# Designing a nanobody against an archaeal nucleotidyltransferase domain protein

The target is a nucleotidyltransferase domain-containing protein from Archaea: MKPKKILYENQEEVYDQAKDYLENILANCNCIKEAYIWASLVEGKFGVYETEYRNQTCSDIDLVIIMDEPVDIPKEWIFTKVEKSWFDLYNLGCFEYQGNKHQIDGLIVIPSKHDLDKMDKSLEGRLRRIF

The binder is a nanobody, numbered sequentially along its chain, and the starting template is: QVQLVESGGGLVQAGGSLRLSCAASGSIGLIFAEGWYRQAPGKQRELVAVIGFDRTTKYADSVEGRSTISSDNAKNTVYLQLSSLKPEDTAVYYCNARVLENASIEDYEDYWGQGTQVTVSS

A model of the two together, with the target as the first chain:
Amino acid sequence: MKPKKILYENQEEVYDQAKDYLENILANCNCIKEAYIWASLVEGKFGVYETEYRNQTCSDIDLVIIMDEPVDIPKEWIFTKVEKSWFDLYNLGCFEYQGNKHQIDGLIVIPSKHDLDKMDKSLEGRLRRIF
Amino acid sequence: QVQLVESGGGLVQAGGSLRLSCAASGSIGLIFAEGWYRQAPGKQRELVAVIGFDRTTKYADSVEGRSTISSDNAKNTVYLQLSSLKPEDTAVYYCNARVLENASIEDYEDYWGQGTQVTVSS
């Protein structure tokens, strides 16, 4: 059962600071063609859980990362094997805001492998571009 | 909240063919897998076919070689083509979609249609 989440009062501020941080860490990977933020950070629902949920106390930052080839992925990114995923998921580290650590999860999408039309249709209007 | 609506079922003679359709509607996260399952009377629901976000497909042994799963993203519809139908294919066929609400490994949801009856007569 998912615990109650206490939202940050200034969602625009946390978004802007997160975006700046993400731009800096993603700029170090030449493999990235495009990157997007989605889910709670974009929806204005970013915050802190009242109790631990699946070993986390905070909302994650959720990314979609487009790569033509998944080469030279930073060694500090931690691969997460997802059963039935048909895609790669990475932990990119954490973003700190008001003393809280928010895990950054990146879903890797490869145009030559993955069905981008399905993604665009499914997520229409719900992705916000970083670069 | 994805709603899945199956169609294309019905009565068909052995050796015949059918195409099942599953139209998805609603607005949620990434649909990363779509499939067809079936349940005959007195049996457990079993996989028939699945197509993934990486375009790979998987088929149950019982239908391999005589089934094709495909997707039409413009219509938000997945199809199951069955040919060389046998009486053993008689079942209620269910559409399934697996959806990520975010990039969290643990936050996917399964959605199911209400089913469409396929009856194969000898």
């Amino acid at each position: 059962m998912k615990p109650k989440k206490i939202l940050y009062e200034n969602q625009e501020e946390v978004y802007d600071q997160a975006k700046d941080y993400l731009e800096n860490i993603l700029a170090n990977c030449n493999c990235i063609k495009e990157a997007y933020i989605w889910a709670s950070l974009v929806e204005g629902k970013f915050g802190v859980y009242e109790t631990e949920y699946r070993n986390q106390t905070c909302s994650d930052i959720d990314l979609v990362i487009i790569m033509d080839e998944p080469v030279d992925i930073p060694k500090e990114w931690i691969f997460t094997k997802v059963e039935k995923s048909w895609f790669d998921l990475y932990n990119l580290g954490c973003f700190e805001y008001q003393g809280n650590k928010h895990q950054i999860d990146g879903l890797i999408v490869i145009p030559s492998k993955h069905d981008l039309d399905k993604m665009d249709k499914s997520l229409e209007g719900r992705l916000r571009r970083i670069f | 909240q994805v709603q899945l609506v199956e169609s294309g079922g019905g009565l068909v003679q052995a050796g015949g063919s059918l195409r099942l359709s599953c139209a998805a509607s609603g607005s949620i996260g990434l649909i990363f897998a779509e499939g067809w399952y079936r349940q005959a009377p007195g049996k457990q629901r079993e996989l028939v076919a699945v197509i993934g976000f990486d375009r790979t497909t998987k088929y149950a042994d019982s239908v391999e070689g005589r089934s094709t799963i495909s997707s039409d993203n413009a219509k938000n519809t997945v199809y199951l083509q069955l040919s060389s139908l046998k009486p053993e294919d008689t079942a209620v066929y269910y559409c399934n979609a697996r959806v990520l609400e975010n990039a969290s490994i643990e936050d996917y949801e399964d959605y199911w249609g209400q089913g469409t009856q396929v009856t194969v007569s000898s």

All structures and binding effects described here come from computation, not from measurement.

## The CDR2 turn and the CDR3 tip

What happens on changing the binder's arginine 55 to asparagine, in CDR2? The modelled interaction gets much weaker. Arg55 hydrogen-bonds to the target backbone at Lys113 and His114 and lies against Asp115, whereas the mutant has no reliable placement. Asparagine probably lacks the reach and positive charge that suit this loop.

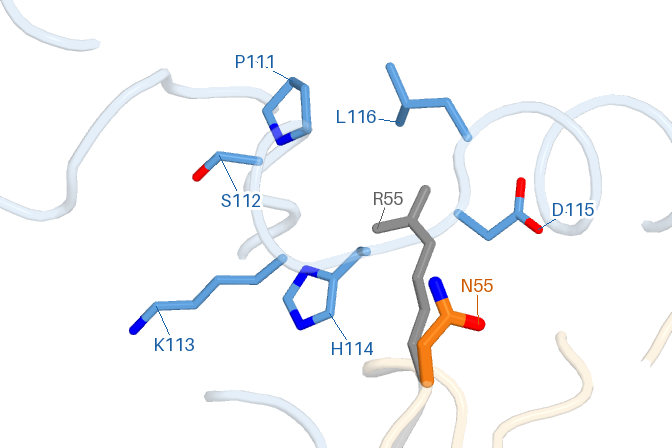
Arginine 55 to asparagine near the target's Lys113, His114 and Asp115, with the old side chain gray, the new one orange and target residues blue. These views use one predicted model apiece and draw its polar contacts as dashes; the text goes by what most predictions agree on, which may be fewer bonds.

How does asparagine 102 to serine fare in CDR3? Computed binding is about the same, and the template stays. Asn102 rests against the target's Asp62, while serine only grazes it, along with Trp38 and Ala39. The larger side chain seems dispensable.

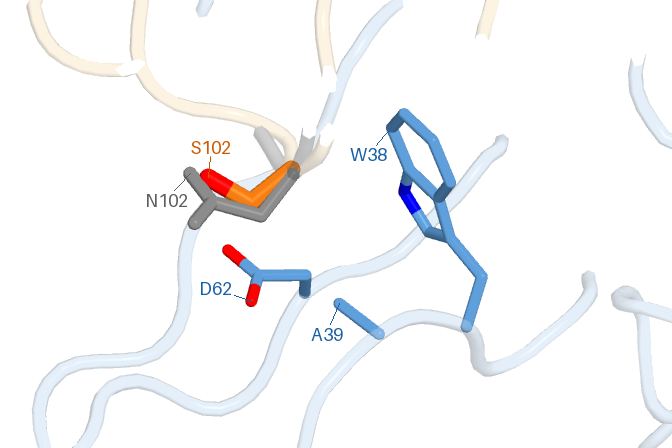
Asparagine 102 to serine beside the target's Trp38, Ala39 and Asp62.

What about aspartate 54 to tyrosine in CDR2, together with alanine 103 to proline in CDR3? The pair is predicted to destabilize the complex severely, leaving the binding mode uncertain. The binder's Asp54 normally sits against the target's Trp86 and Lys113. Ala103 touches the target's Asp62 and Asp105 and makes a backbone hydrogen bond to Asp62. Tyrosine adds bulk and proline removes a backbone NH, so either could be responsible.

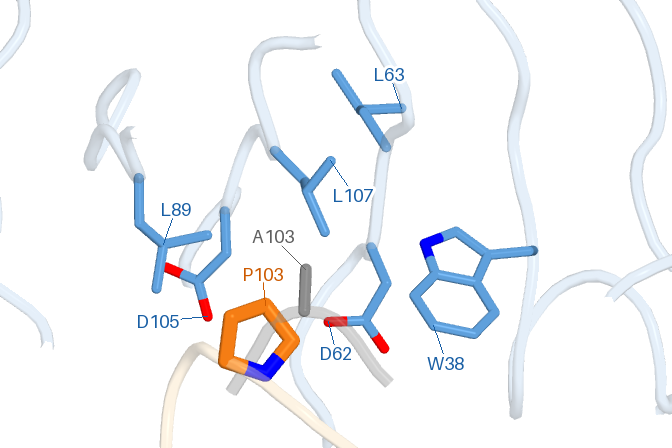
Alanine 103 to proline, laid onto the template's pose near the target's Trp38, Asp62 and Asp105.

## Across the three loops

What follows from glutamate 34 to leucine in CDR1, plus tyrosine 108 to arginine in CDR3? Computed binding drops sharply, and no dependable arrangement emerges. Glu34 forms a salt bridge with the target's Lys118, which leucine cannot make, while Tyr108 has no consistent partner. The bridge is a natural suspect, but the substitutions are not tested separately.

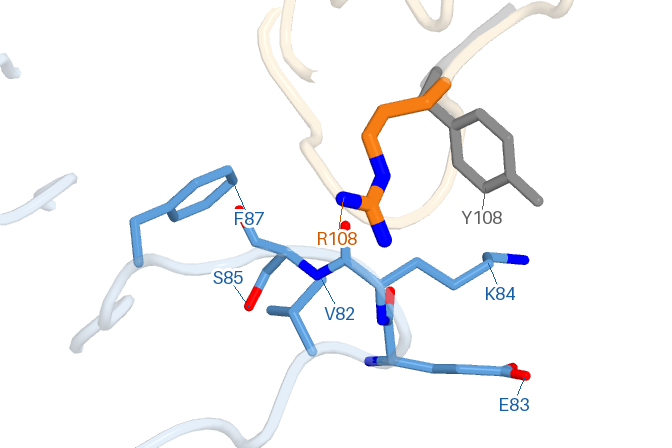
Tyrosine 108 to arginine, laid onto the template's pose near the target's Val82, Lys84 and Phe87.

How does CDR2 respond to phenylalanine 53 to tryptophan? This is expected to reduce affinity. Phe53 nestles among the target's Phe87, Val109, His114, Asp115 and Met119, with a backbone hydrogen bond to Asp115. Tryptophan keeps most of this and adds packing and a hydrogen bond at Trp86, though it stops packing against Asp115. The contacts do not clearly explain the loss, but the larger ring may fit less comfortably.

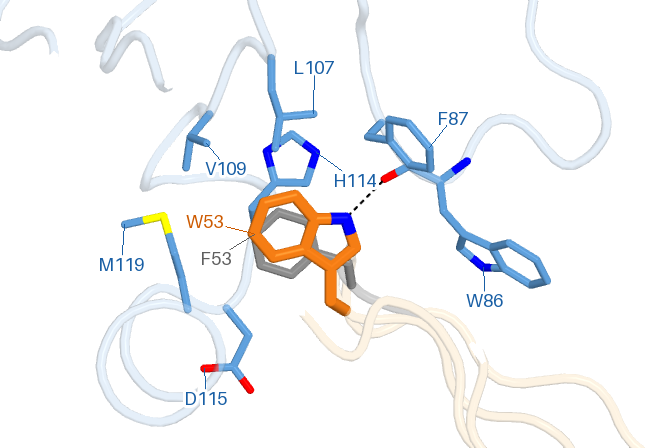
Phenylalanine 53 to tryptophan among the target's Trp86, Phe87, Val109, His114 and Met119.

What does isoleucine 105 to arginine do in CDR3? The predicted effect is roughly neutral, so it is not kept. Hydrophobic contact with the target's Val82 gives way to a hydrogen bond with its Gln103, apparently an even trade.

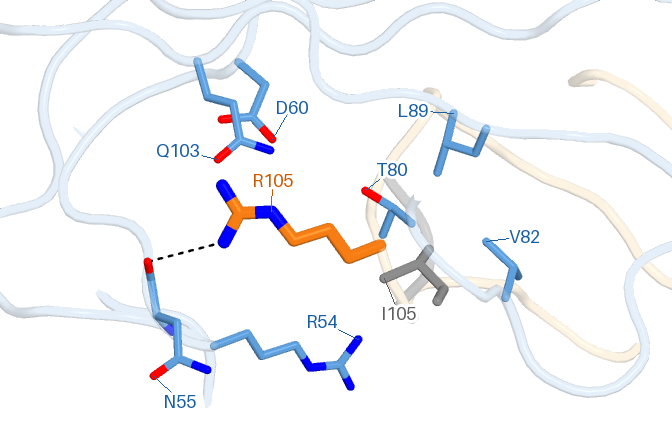
Isoleucine 105 to arginine near the target's Val82 and Gln103.

And arginine 55 to glycine, back in CDR2? The predicted effect is strongly negative. Without the arginine's hydrogen bonds, Gly55 merely brushes the target's Asp115 and Lys118, and the nanobody shifts. The binder's Leu30 trades the target's Met119 for Ser122 and Arg126. Its Val50 meets Trp86 as Phe32 leaves it, and the Glu34 salt bridge breaks. Arg55 appears to help position the whole binder.

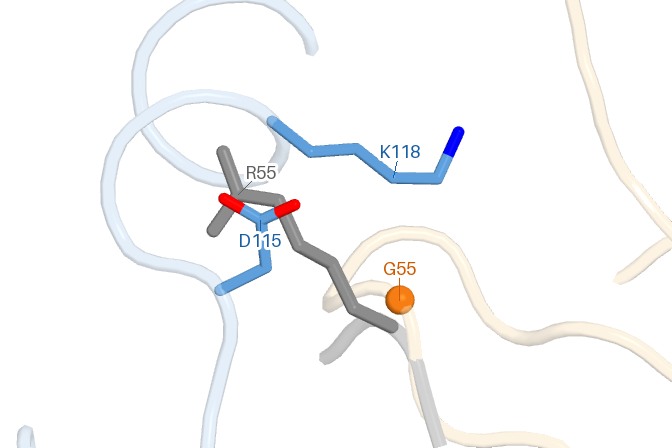
Arginine 55 to glycine near the target's Asp115 and Lys118, with the old binder laid onto the new pose.

Does serine 27 to glycine make a difference in CDR1? The modelled interaction is essentially unchanged, and the template stands. Ser27 only skims the target's Arg126 in this design, so little seems lost when glycine makes no lasting contact.

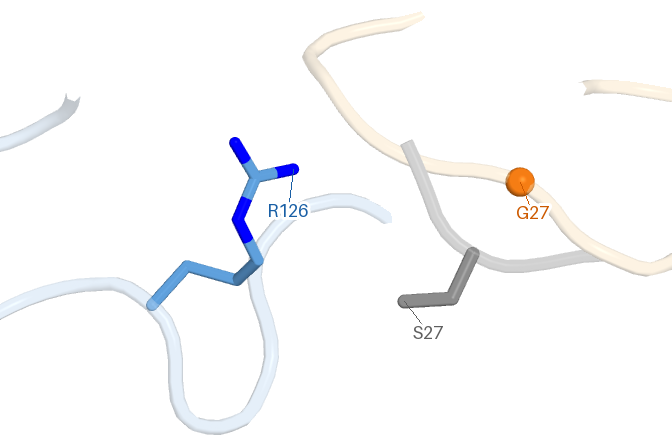
Serine 27 to glycine beside the target's Arg126.

## Around the target's Trp86 and Phe87

What comes of glycine 29 to glutamate in CDR1, with aspartate 54 to glutamate in CDR2? Together they are expected to reduce affinity greatly, and the mutant cannot be placed with confidence. Gly29 lies just within reach of the target's Ser122, Leu123 and Arg126, where a side chain might crowd the interface. Glu54 keeps its charge but is longer, which might disturb the fit against the target's Trp86 and Lys113. Their effects cannot be separated.

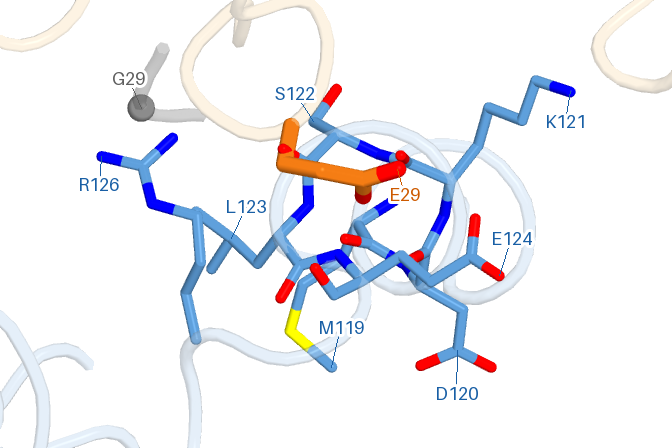
Glycine 29 to glutamate, laid onto the template's pose near the target's Ser122, Leu123 and Arg126.

How does threonine 56 to tyrosine play out in CDR2? Computed binding goes far down. Thr56 hydrogen-bonds to the target's Trp86, and with tyrosine no convincing complex is found. Both residues carry a hydroxyl, but tyrosine holds it much farther out on a bulky ring, probably spoiling the geometry.

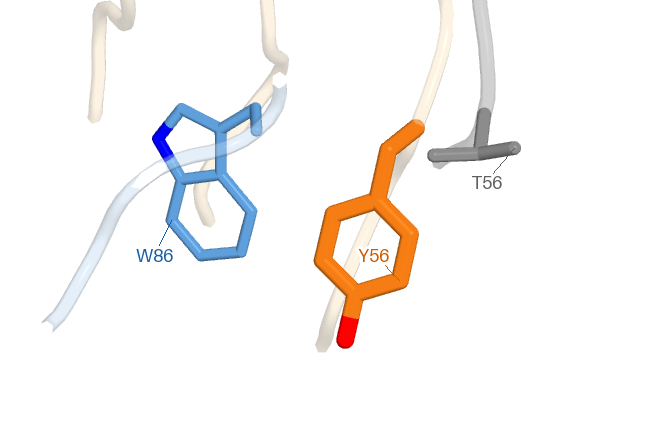
Threonine 56 to tyrosine beside the target's Trp86.

What is the effect of leucine 100 to aspartate in CDR3? It is predicted to destabilize the complex badly. Leu100 leans on the target's Phe87, and the mutant has no well-defined position. A carboxylate beside that ring would likely give up water without finding a compensating partner.

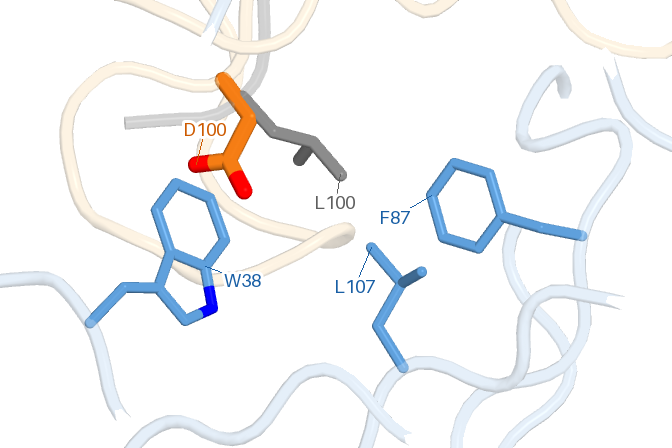
Leucine 100 to aspartate, laid onto the template's pose near the target's Trp38, Phe87 and Leu107.

What about aspartate 54 to serine on its own? The modelled interaction becomes far weaker. The binder's Ser54 still touches the target's Trp86 but loses Lys113, suggesting that a negative charge near that lysine matters. Aspartate might also help shape the CDR2 turn.

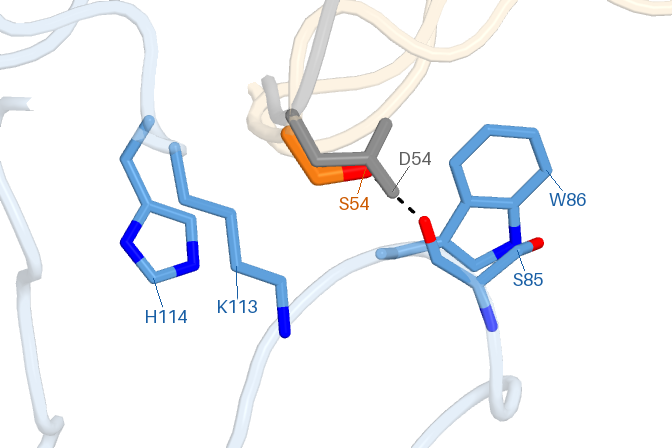
Aspartate 54 to serine near the target's Trp86, Lys113 and His114.

## CDR1 and its neighboring loops

Where does isoleucine 28 to serine lead in CDR1? Computed binding goes up, and this mutant becomes the template. Ile28's backbone hydrogen bond to the target's Arg126 fades to a glancing contact, but its neighbors gain. The binder's Ser27 now hydrogen-bonds to the backbone of the target's Ser122 and, through its own backbone, to Arg126. The backbone of the binder's Ile31 also bonds to Ser122. The smaller residue may let CDR1 settle better against this helix.

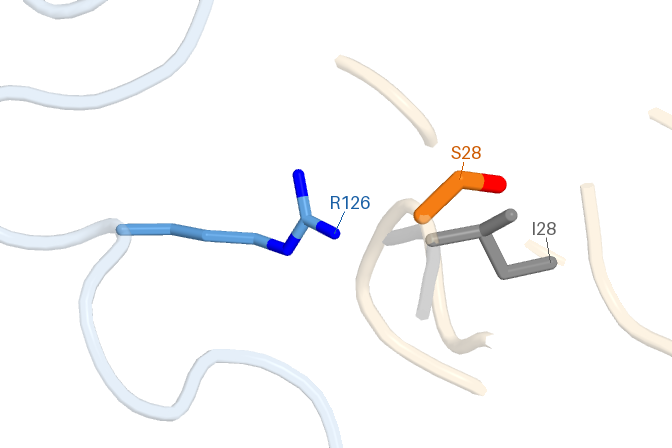
Isoleucine 28 to serine beside the target's Arg126.

With Ser28 in place, what do glycine 29 to threonine and arginine 55 to asparagine do together? The predicted effect is heavily negative, with the binder's orientation unresolved. Gly29 lightly touches the target's Trp38, Ser122, Leu123 and Arg126, while Arg55 bonds to the His114 backbone and rests on Asp115. Asn55 already fared very poorly alone, so this says little about threonine.

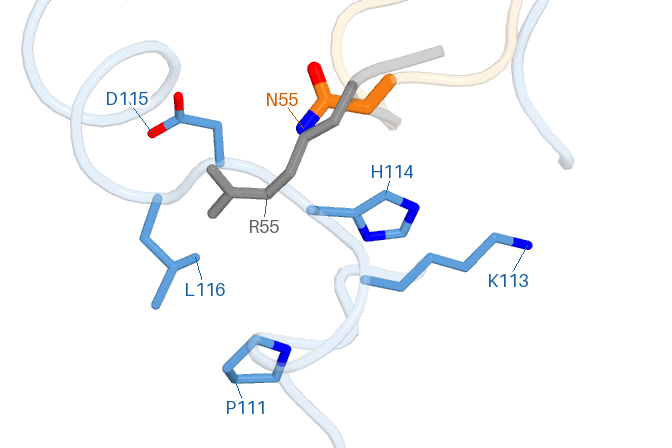
Arginine 55 to asparagine near the target's Lys113, His114 and Asp115.

How do serine 27 to lysine in CDR1 and serine 104 to tyrosine in CDR3 fare? The combination is expected to reduce affinity. Lys27 loses the serine's hydrogen bonds to the target's Ser122 and Arg126. Tyr104 lies against the target's Arg54, whereas Ser104 only grazed Asp62. The binder's Ser28 gains a backbone hydrogen bond and Glu101 a salt bridge, both with Arg126, while Asn102 leaves Asp62. The lost Ser27 bonds may outweigh these gains, but neither substitution is isolated.

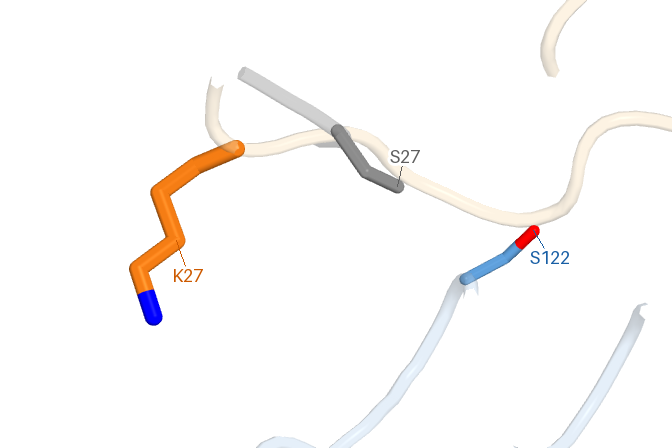
Serine 27 to lysine beside the target's Ser122.

What results from phenylalanine 32 to tyrosine in CDR1, alongside arginine 55 to glycine? Computed binding falls steeply, and no trustworthy placement remains. Tyrosine brings a hydroxyl to where Phe32 meets the target's Trp86 and Phe87, while glycine removes the side chain that engages His114 and Asp115. Gly55 alone was very unfavorable earlier, leaving tyrosine's role unknown.

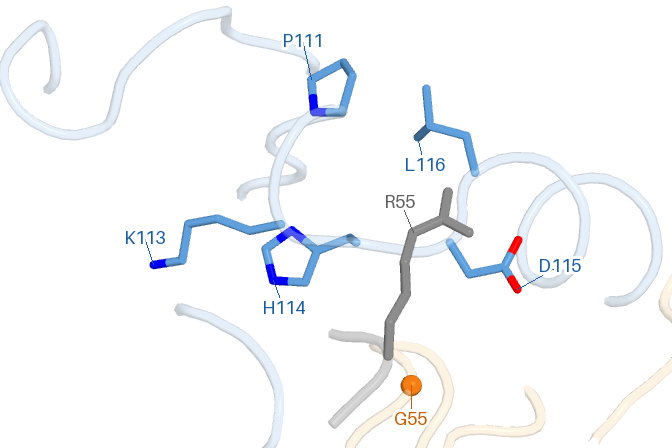
Arginine 55 to glycine near the target's Lys113, His114 and Asp115.

And phenylalanine 32 to leucine by itself? The modelled interaction gets weaker. Leucine still contacts the target's Trp86 and Phe87, but CDR1 rearranges. The binder's Gly29 takes over Ile31's backbone hydrogen bond to Ser122, and Ile31 packs against Ser122 and Lys118. Meanwhile Leu30 loses the target's Leu123, and Asn102 loses Asp62. A flat ring probably suits the aromatic pair better than a branched chain.

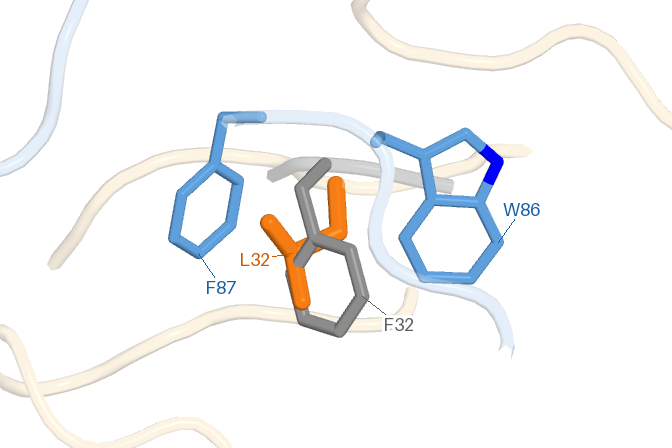
Phenylalanine 32 to leucine against the target's Trp86 and Phe87.

What happens with asparagine 102 to serine and tyrosine 108 to glutamine, both in CDR3? The pair is predicted to stabilize the complex, and both join the template. Ser102 keeps contact with the target's Asp62, and Gln108, like the tyrosine, has no regular partner. The gains lie elsewhere: the binder's Leu100 reaches Trp38, Ala103 reaches Gly106, and Ser27 adds a hydrogen bond to Arg126. Ser102 was neutral on the earlier template and Gln108 is never tried alone, so the credit belongs to the pair, perhaps through a subtle change in loop shape.

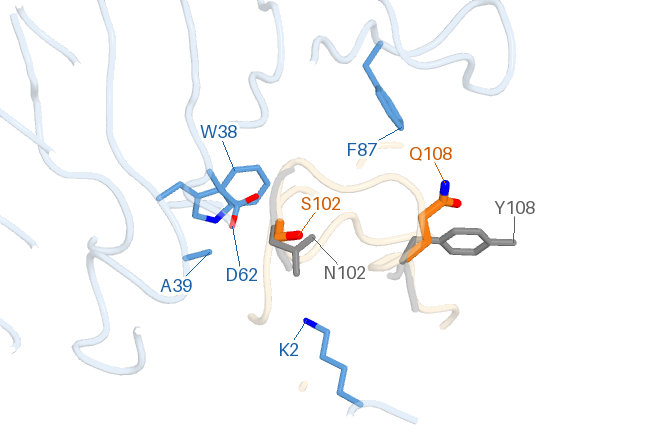
Asparagine 102 to serine and tyrosine 108 to glutamine, with the target's Trp38, Asp62 and Phe87.

## What the predictions favor for this target

The best design carries isoleucine 28 to serine, asparagine 102 to serine and tyrosine 108 to glutamine. Its interface is confidently modelled, and its computed binding is far stronger than at the start.

Its sequence is: QVQLVESGGGLVQAGGSLRLSCAASGSSGLIFAEGWYRQAPGKQRELVAVIGFDRTTKYADSVEGRSTISSDNAKNTVYLQLSSLKPEDTAVYYCNARVLESASIEDQEDYWGQGTQVTVSS

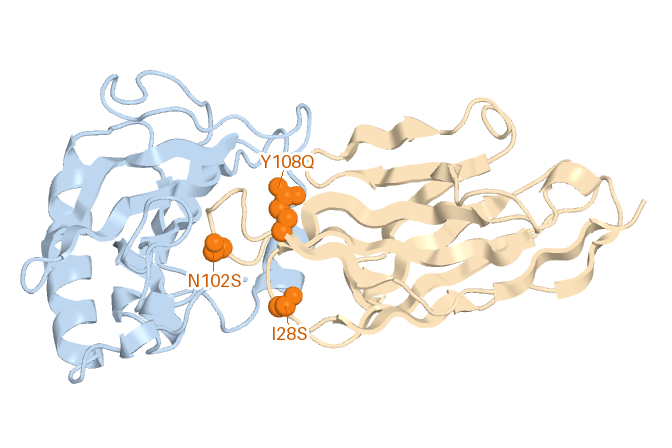
The final complex, with the target pale blue, the binder pale orange and the side chains that differ from the start as orange spheres.

The predictions favor keeping CDR2 intact. That means Phe53 in the pocket by the target's Val109 and Met119, acidic Asp54 near its Lys113, long basic Arg55 along its His114 backbone, and compact Thr56 beside its Trp86. The target's Trp86 and Phe87 call for nonpolar partners, with aromatic Phe32 against both and Leu100 against Phe87.

In CDR1, a small polar residue at 28 is favored, letting Ser27 and Ile31 hydrogen-bond to the target's Ser122. The binder's Gly29, Glu34 and Ala103 are prudent to keep, though they are only changed in pairs. Its positions 102 and 105 look more tolerant, and Ser102 with Gln108 is the preferred combination.

Above all, the predictions argue against shortening the binder's Arg55, removing the charge at 54, adding bulk at 53 or 56, swapping the ring at 32 for leucine, or placing an acid at 100.